# Substitutions in an antibody Fv against a RidA family protein

Our target is a RidA family protein from Actinomycetota: MVQPAGHYELYTTEQGWVFVSGQTGEDGDRLAPDLSAQTAQAIRNIATILEGAGASLEDVKKTTCFLANIDDFAEFNAAYARGMGTAKPARSTVGVAGLPDGALVEIEAWAFLRQ

Our starting Fv, with each chain numbered sequentially, is: VH: EVKLEESGGGLVQPGGSMKLSCATSGFRFGLYMMDWVRQSPEKGLEWVAEIRHAFKGSATYYAESVKGRFTISRDDSKRRVYLQMNTLRAEDTGIYYCTGSPNFAVGFAYWGQGTLVTVSA VL: DVVMTQTPLSLPVSLGNQASISCRSSQSLVDSFGVIYLHWYLQKPGQSPKLLIYKASKRASGVPDRFSGSGSGTDFTLKISRVEAEDLGVYFCSQSYERPKTFGSGTKLEIK

Structure prediction before any mutation:
């Protein structure tokens, strides 16, 4: 997963909500080789963070997905669907001016835990 | 067009100090990690220092041979990289290259022309 | 530190012939994703080094297809299928798998 390198937390919680910071396709200092692998890794990073907060991908209500190149949407979308499995939150997908370290995708998530 | 232009080299006595500068253009400097690499006949190409982009806290790393004596820094608003060299030694003599890369997996993607540093009595 | 060993140190070749340069690392340069952190540079006479091949086999922008890289783990090869005069210079391999980033000693390509 991608650890914080600035003035922010990996995730925060409030009244059942879990707010997950943006995750790229990095694992430690290593970046996955292509868009599909980076999307899968970013989702695994989110799942790991959620697990630490007592949640799972099934609890995600919203994602925002940032693409280094919006022309990659079809490949991203296929990999995203595989990585999310049965979880199907609301989603925004946008192209951005750039992502650090040559990342092709970054995903942030909001999850909600009842009770 | 990508350009990296080093300056600030020259002749300096052992124990002296010198500051190198690297002016850059033609790429998205704020998203790049930057390195100094030096070259001498005795040691060939030798990595000197690295500075990460601000998204990684502009973290710095140094070769053991220069740690504590050299400081790499960057000014993203000016698209410049610097190398402050203190307590210079004869073995620091060489051509110093400014380099840039988007990440570790690409190696040193861009190189400047180099600036000569000569440490001699 | 990862030691990079190049052979040969000098490679005389006739124009139009194939050249092959070997690079060996003291440890694997492949990560858990299968990404290979081995790169090749060409330094032409009087110039700075320039990236030629990255990730062992990927040509940098503008590099002709007569240049090819191969290998994985610790053993890597750069081939030039038909040497041209513009290919003269010193070839360096390097690794960026871990710090300190390190270079081979170079292979000087010369025309017979």
């Amino acid at each position: 997963m991608v650890q914080p390198a600035g003035h922010y937390e990996l995730y925060t919680t409030e009244q059942g909500w879990v707010f997950v910071s943006g995750q790229t396709g990095e694992d430690g200092d290593r970046l996955a080789p292509d868009l599909s692998a980076q999307t899968a890794q970013a989702i695994r990073n989110i799942a790991t963070i959620l697990e630490g907060a007592g949640a799972s991908l099934e609890d995600v209500k919203k994602t925002t997905c940032f693409l280094a190149n919006i022309d990659d949407f079809a490949e991203f979308n296929a990999a995203y669907a595989r990585g999310m499995g049965t979880a199907k939150p609301a989603r925004s997908t946008v192209g951005v001016a750039g992502l650090p370290d040559g990342a092709l995708v970054e995903i942030e998530a909001w999850a909600f835990l009842r009770q | 067009e990508v350009k990296l232009e080093e300056s600030g080299g020259g002749l300096v006595q052992p124990g002296g100090s010198m500051k190198l500068s690297c002016a850059t253009s033609g790429f998205r400097f704020g998203l790049y990690m930057m390195d100094w690499v030096r070259q001498s006949p005795e040691k060939g190409l030798e990595w000197v220092a690295e500075i990460r982009h601000a998204f990684k806290g502009s973290a710095t790393y140094y070769a053991e041979s220069v740690k504590g004596r050299f400081t790499i820094s960057r000014d993203d608003s000016k698209r410049r990289v610097y190398l402050q060299m203190n307590t210079l030694r004869a073995e620091d003599t060489g051509i110093y290259y400014c380099t840039g890369s988007p990440n570790f997996a690409v190696g040193f993607a861009y190189w400047g022309q180099g600036t000569l540093v000569t440490v001699s009595a | 530190d990862v030691v990079m060993t190049q052979t040969p140190l000098s490679l005389p070749v006739s124009l139009g012939n194939q050249a092959s340069i070997s690079c060996r690392s003291s440890q694997s340069l492949v990560d858990s994703f299968g990404v290979i952190y081995l790169h090749w540079y060409l330094q032409k006479p009087g110039q700075s080094p320039k990236l030629l091949i990255y990730k062992a086999s990927k040509r940098a922008s503008g590099v002709p297809d007569r240049f090819s890289g191969s290998g994985s783990g610790t053993d890597f090869t750069l081939k030039i299928s038909r040497v041209e005069a513009e290919d003269l210079g010193v070839y360096f391999c390097s690794q960026s798998y871990e710090r300190p980033k390190t270079f081979g000693s170079g292979t000087k390509l010369e025309i017979k």

Everything we say about structures and binding comes from computational prediction, not measurement.

## L:Phe33→Leu

As long as L:Phe33→Leu is included, the binder is predicted to fall far behind the starting design. Here L: marks the light chain and H: the heavy chain, while unprefixed residues are the target's.

The phenylalanine, in CDR-L1, lies against loop residues Asp27, Arg30, Leu31, Ala32 and Pro33 and reaches helical Gln41. With leucine, no reliable complex emerges, perhaps because a short, branched side chain cannot cover that surface. The start remains our working design.

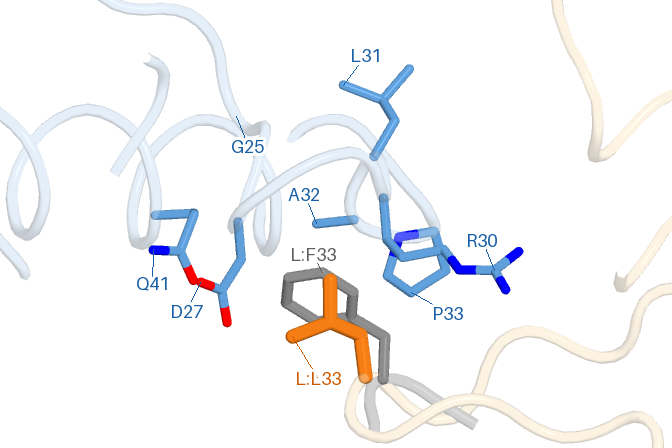
L:Phe33→Leu beside Asp27, Arg30 through Pro33 and Gln41, with the old side chain gray, the new one orange and the target blue. Only one of the repeated predictions is pictured each time, with dashes for its possible hydrogen bonds; only those that persist from model to model count as bonds in the text.

## H:Gly57→Lys/L:Tyr37→His

The H:Gly57→Lys/L:Tyr37→His variant probably binds about as well as the working design, by prediction. In CDR-H2, lysine rests against Ala5, which glycine only grazes. In CDR-L1, the smaller histidine gives up most of tyrosine's contact with Arg30. The changes may cancel, or neither may matter much. We keep neither.

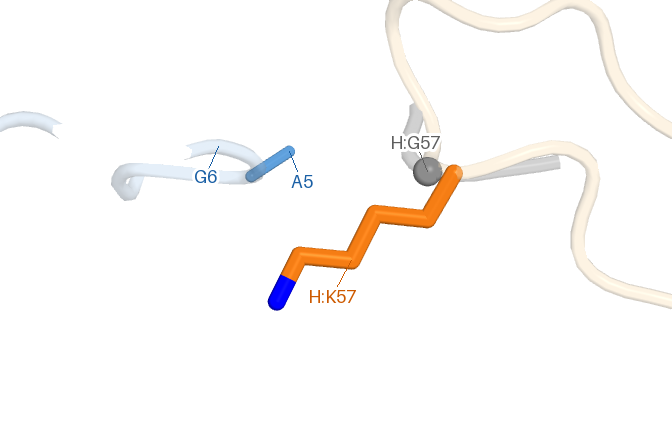
H:Gly57→Lys with the target's Ala5 and Gly6.

## H:Pro102→Lys/L:Phe33→Met

Now H:Pro102→Lys/L:Phe33→Met, which looks neutral for predicted binding. The CDR-H3 proline only brushes Asp101 and Gly102, whereas lysine settles against Gly102. Methionine holds Arg30, Leu31 and Ala32 but lets go of Asp27, Pro33 and Gln41. Its unbranched chain may adapt where leucine cannot, although the lysine could be masking a cost. The working design stands.

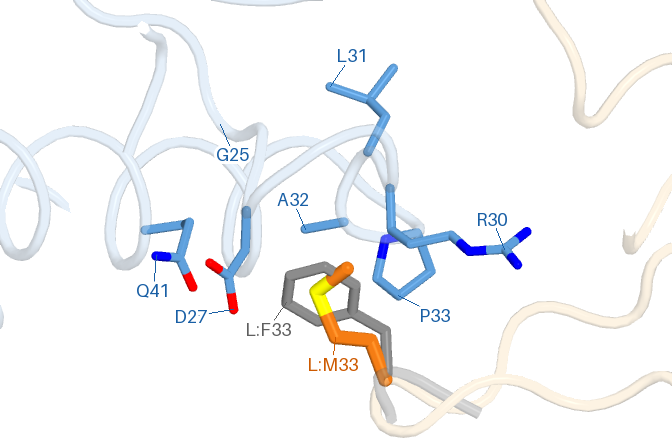
L:Phe33→Met amid Asp27, Arg30 through Pro33 and Gln41.

## H:Leu31→Tyr

With H:Leu31→Tyr included, the binder is expected to track the working design closely. This CDR-H1 leucine touches Gly98, and the larger tyrosine extends to Leu99. Elsewhere, Asp29 gains a salt bridge from H:Arg52 and packing from H:Phe104. But H:Arg28 stops packing against Ala97, and H:His53 loses Pro100 and its hydrogen bond to the Asp101 backbone. It looks like an even trade, and leucine stays.

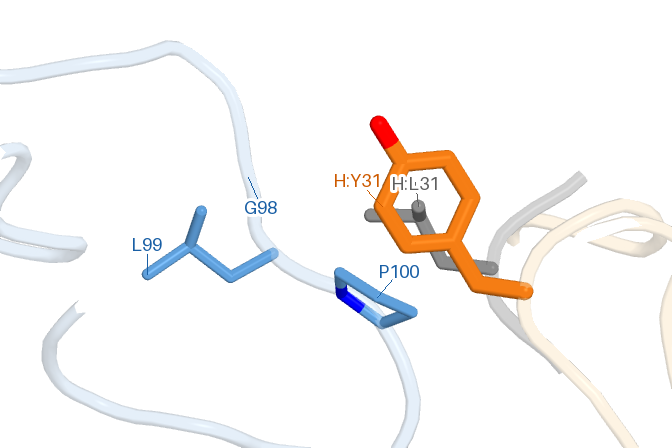
H:Leu31→Tyr alongside Gly98, Leu99 and Pro100.

## L:Asp31→Trp

The L:Asp31→Trp variant is predicted to bind far worse. The CDR-L1 aspartate sits against Arg30, a small acidic side chain beside a basic one. Tryptophan removes the charge and adds considerable bulk, and no dependable binding arrangement is found. Either change could be responsible. We retain aspartate.

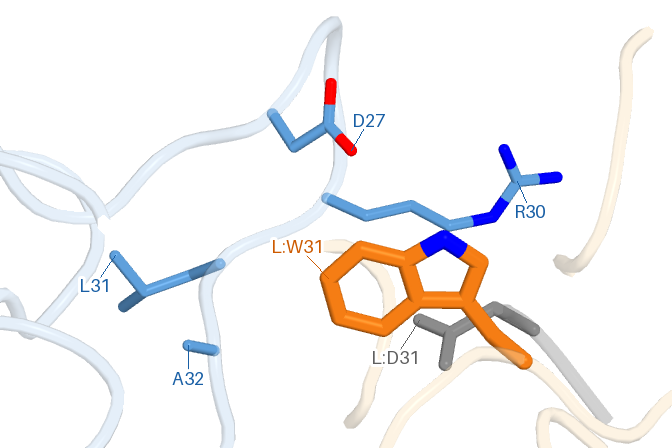
L:Asp31→Trp near the target's Asp27, Arg30, Leu31 and Ala32.

## H:Asn103→His/L:Phe33→Trp

Next, H:Asn103→His/L:Phe33→Trp seems to leave predicted binding about level. In CDR-H3, asparagine hydrogen-bonds to the Asp101 backbone; histidine bonds to the Asp29 backbone instead and touches Leu31 and Asp101. Tryptophan preserves phenylalanine's contacts except Asp27, suggesting that another flat ring fits.

H:Arg52 and H:Phe104 again pick up Asp29, while H:His53 loses Pro100 and the Asp101 backbone, and L:Asp31 leaves Arg30. We carry neither substitution forward.

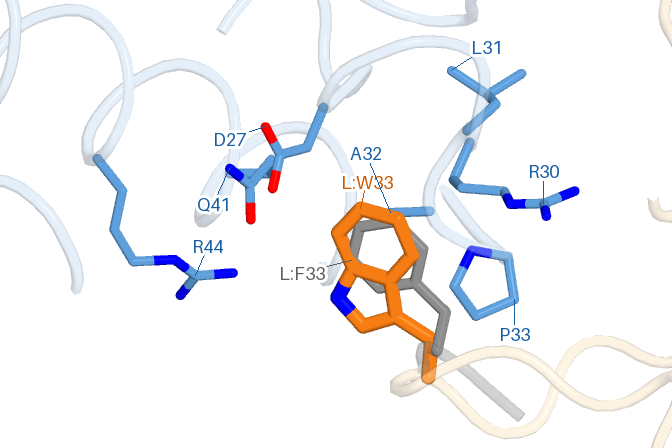
L:Phe33→Trp facing Arg30 through Pro33, Gln41 and Arg44.

## L:Tyr37→Ile/L:Tyr97→Arg

As long as it carries L:Tyr37→Ile/L:Tyr97→Arg, the binder should underperform the working design, the prediction says. Both tyrosines lie against Arg30. Isoleucine makes no lasting target contact. Arginine, in CDR-L3, preserves the hydrogen bond from its backbone but puts a positive charge beside Arg30.

H:Lys56 also loses its salt bridge to Asp101, and new Asp29 contacts from H:Arg52, H:Phe104 and L:Arg99 do not make up the difference. Lost aromatic packing and charge repulsion are both plausible causes. The tyrosines stay.

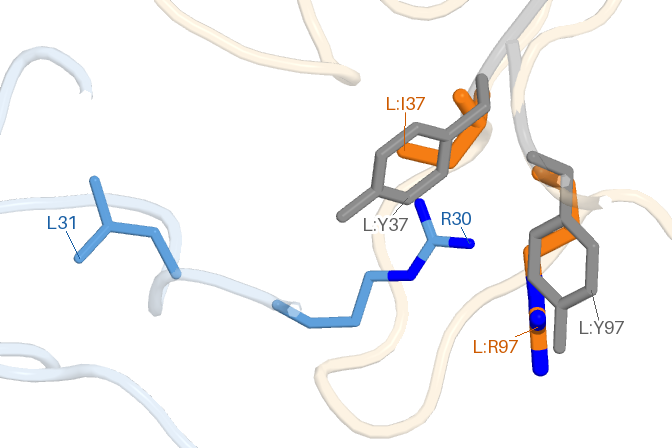
L:Tyr97→Arg and L:Tyr37→Ile with the target's Arg30 and Leu31.

## H:Pro102→Glu/L:Tyr37→Trp

The H:Pro102→Glu/L:Tyr37→Trp variant probably binds better, according to the model. Position H:102 goes from a glancing contact to a backbone-to-backbone hydrogen bond with Asp101. Proline has no amide hydrogen and restricts the loop, so its removal may matter, though the earlier lysine made no such bond. Tryptophan lies against Arg30 as tyrosine did.

H:Asn103 gains Gly102 and H:Phe104 gains Asp29. Meanwhile H:Arg28 and H:Leu31 lose packing on Ala97 and Gly98, and H:His53 loses its Asp101 backbone bond. We cannot divide the credit, and both substitutions enter the working design.

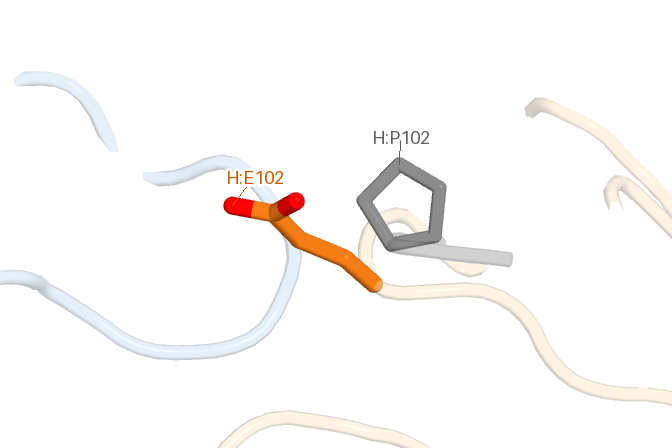
H:Pro102→Glu, with no target residue near enough to be drawn.

## H:Lys56→Arg/L:Phe33→Ile

Turning to H:Lys56→Arg/L:Phe33→Ile, predicted binding suffers badly. The CDR-H2 lysine forms a salt bridge with Glu26, and phenylalanine covers its usual patch. The variant has no trustworthy pose to inspect. Arginine conserves the charge, so the branched isoleucine is the likelier suspect, given the leucine result, but this pair cannot prove it. Both are dropped.

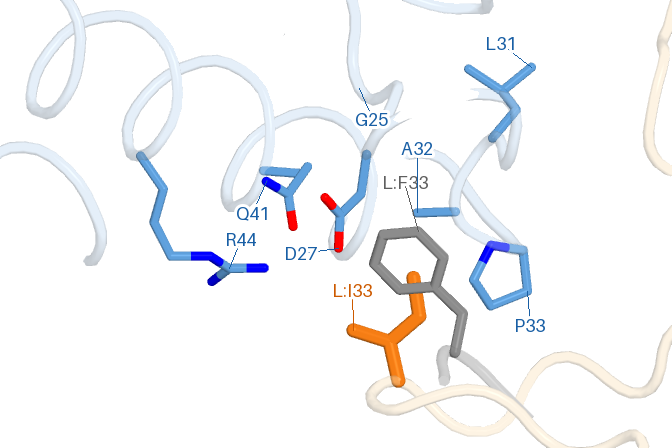
L:Phe33→Ile near Asp27, Leu31, Ala32, Pro33 and Gln41.

## H:His53→Asn

With H:His53→Asn included, the binder is predicted to outbind the working design. This CDR-H2 histidine presses against Pro100 and Asp101 and hydrogen-bonds to the latter. Asparagine keeps only the hydrogen bond, and H:Lys56 regains its salt bridge to Asp101. A compact amide may leave its neighbor more room to reach the carboxylate. We adopt this step.

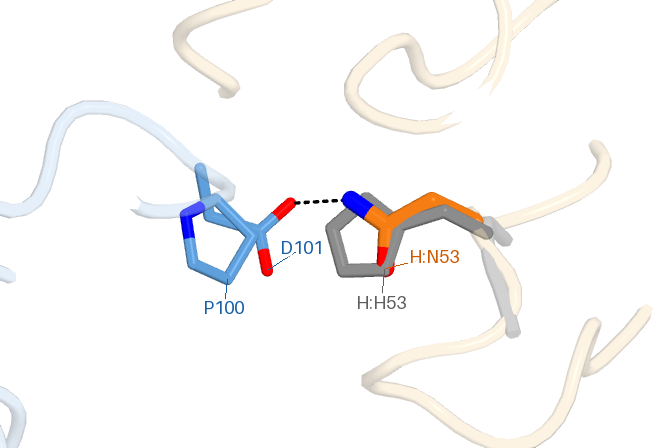
H:His53→Asn next to Pro100 and Asp101.

## L:Phe33→Leu in the updated design

Here the L:Phe33→Leu variant is predicted to bind far worse than the working design. This time we have a pose: leucine touches Arg30 and Ala32 but abandons Asp27, Leu31, Pro33 and Gln41. H:Glu102 gains Gly102, while H:Leu31 loses Pro100. The shrunken footprint supports our reading that leucine covers this patch poorly. Phenylalanine stays.

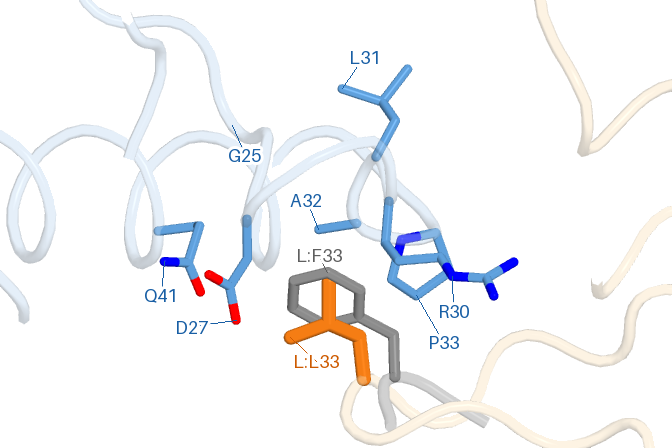
L:Phe33→Leu set against Asp27, Arg30 through Pro33 and Gln41.

## H:Phe55→Asn/H:Asn103→Ser

Now H:Phe55→Asn/H:Asn103→Ser, which seems to hurt predicted binding. In CDR-H2, asparagine still meets Pro100, but without the aromatic face that suits a proline ring. At H:103, packing against Gly102 gives way to serine's faint contact with Asp101 and Gly102.

H:Arg52 loses its Asp29 salt bridge, although H:Leu31 gains Gly98 and Leu99 and H:Lys56 packs against Asp101. Either smaller side chain could account for the decline, and we take neither.

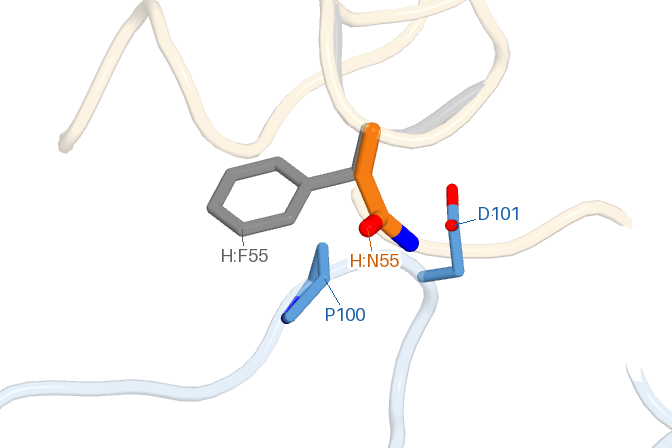
H:Phe55→Asn by Pro100 and Asp101.

## H:Gly57→Glu/L:Phe33→Val

As long as H:Gly57→Glu/L:Phe33→Val is present, the binder is expected to trail the working design by a wide margin. Glycine only skims Ala5, whereas phenylalanine spans the loop patch and Gln41. The variant yields no convincing complex. Valine fits the pattern of branched replacements faring poorly, though the added negative charge may contribute. The working design is unchanged.

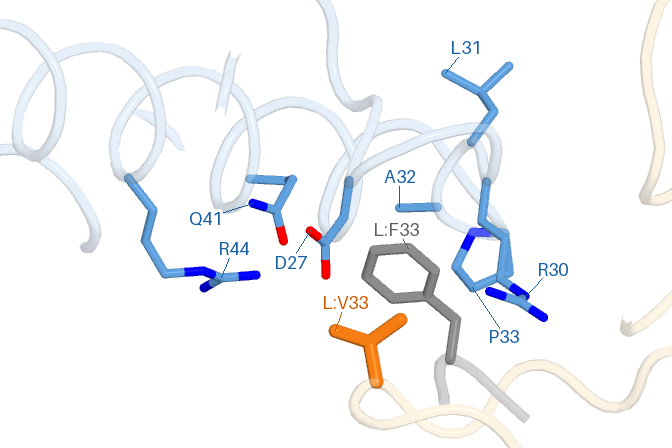
L:Phe33→Val near Asp27, Arg30 through Pro33 and Gln41.

## H:Arg28→Gln/L:Trp37→Tyr

The H:Arg28→Gln/L:Trp37→Tyr variant probably binds better, as modelled. In CDR-H1, glutamine keeps arginine's hydrogen bond to the Ala97 backbone, so that bond needs no positive charge. The restored tyrosine rests on Arg30 as tryptophan did.

The substituted positions' own contacts do not explain the gain. It may come from H:Leu31, which now packs against Gly98 and Leu99 and forms a backbone-to-backbone hydrogen bond with Asp101. We keep both substitutions.

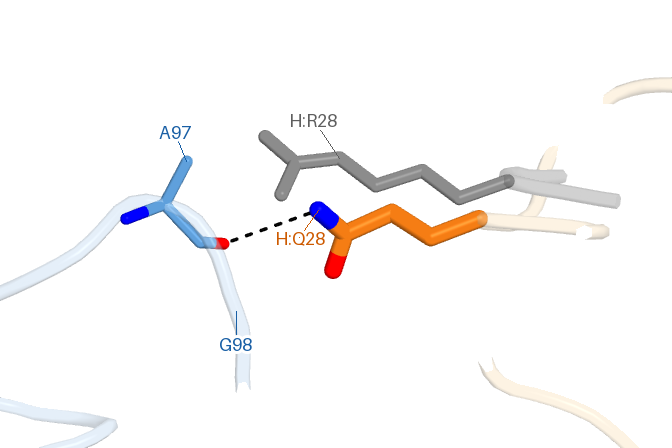
H:Arg28→Gln beside Ala97 and Gly98.

## The resulting design

The best design overall carries H:Arg28→Gln/H:His53→Asn/H:Pro102→Glu, with the light chain back at its starting sequence. It is predicted to bind far better than the start, through a confidently modelled interface.

Its sequence is: VH: EVKLEESGGGLVQPGGSMKLSCATSGFQFGLYMMDWVRQSPEKGLEWVAEIRNAFKGSATYYAESVKGRFTISRDDSKRRVYLQMNTLRAEDTGIYYCTGSENFAVGFAYWGQGTLVTVSA VL: DVVMTQTPLSLPVSLGNQASISCRSSQSLVDSFGVIYLHWYLQKPGQSPKLLIYKASKRASGVPDRFSGSGSGTDFTLKISRVEAEDLGVYFCSQSYERPKTFGSGTKLEIK

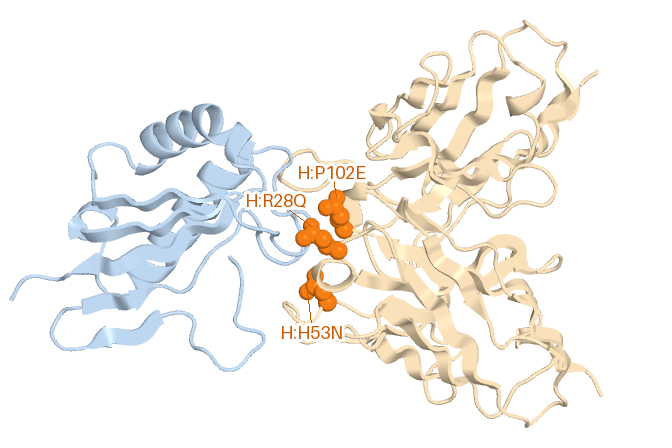
The whole final complex, with the target pale blue, the binder pale orange and side chains that differ from the start as orange spheres.

## What this target wants

Along the loop from Asp27 to Pro33, the predictions favor phenylalanine at L:33, supported by L:Val35 against Pro33. Tryptophan and methionine appear tolerable at L:33, though only tried in pairs. Around Arg30, they favor small, acidic L:Asp31 and aromatic rings at L:37 and L:97.

For the acidic residues, they favor positive charges, with H:Arg52 bridging Asp29 and Asp101 and H:Lys56 bridging Glu26 and Asp101. Compact amides at H:53 and H:103 supply hydrogen bonds to Asp101, and glutamine at H:28 reaches the Ala97 backbone. Hydrophobic side chains complete the fit: H:Leu31 along Gly98 to Pro100, H:Phe55 on Pro100 and H:Phe104 against Asp29. Glutamate at H:102 lies against Gly102, but its own contribution is never isolated.

The predictions argue most clearly against leucine at L:33 and tryptophan at L:31. On the weaker evidence of paired substitutions, they also disfavor isoleucine or valine at L:33, trading the rings beside Arg30 for an aliphatic or positive side chain, and shrinking H:55 and H:103 together.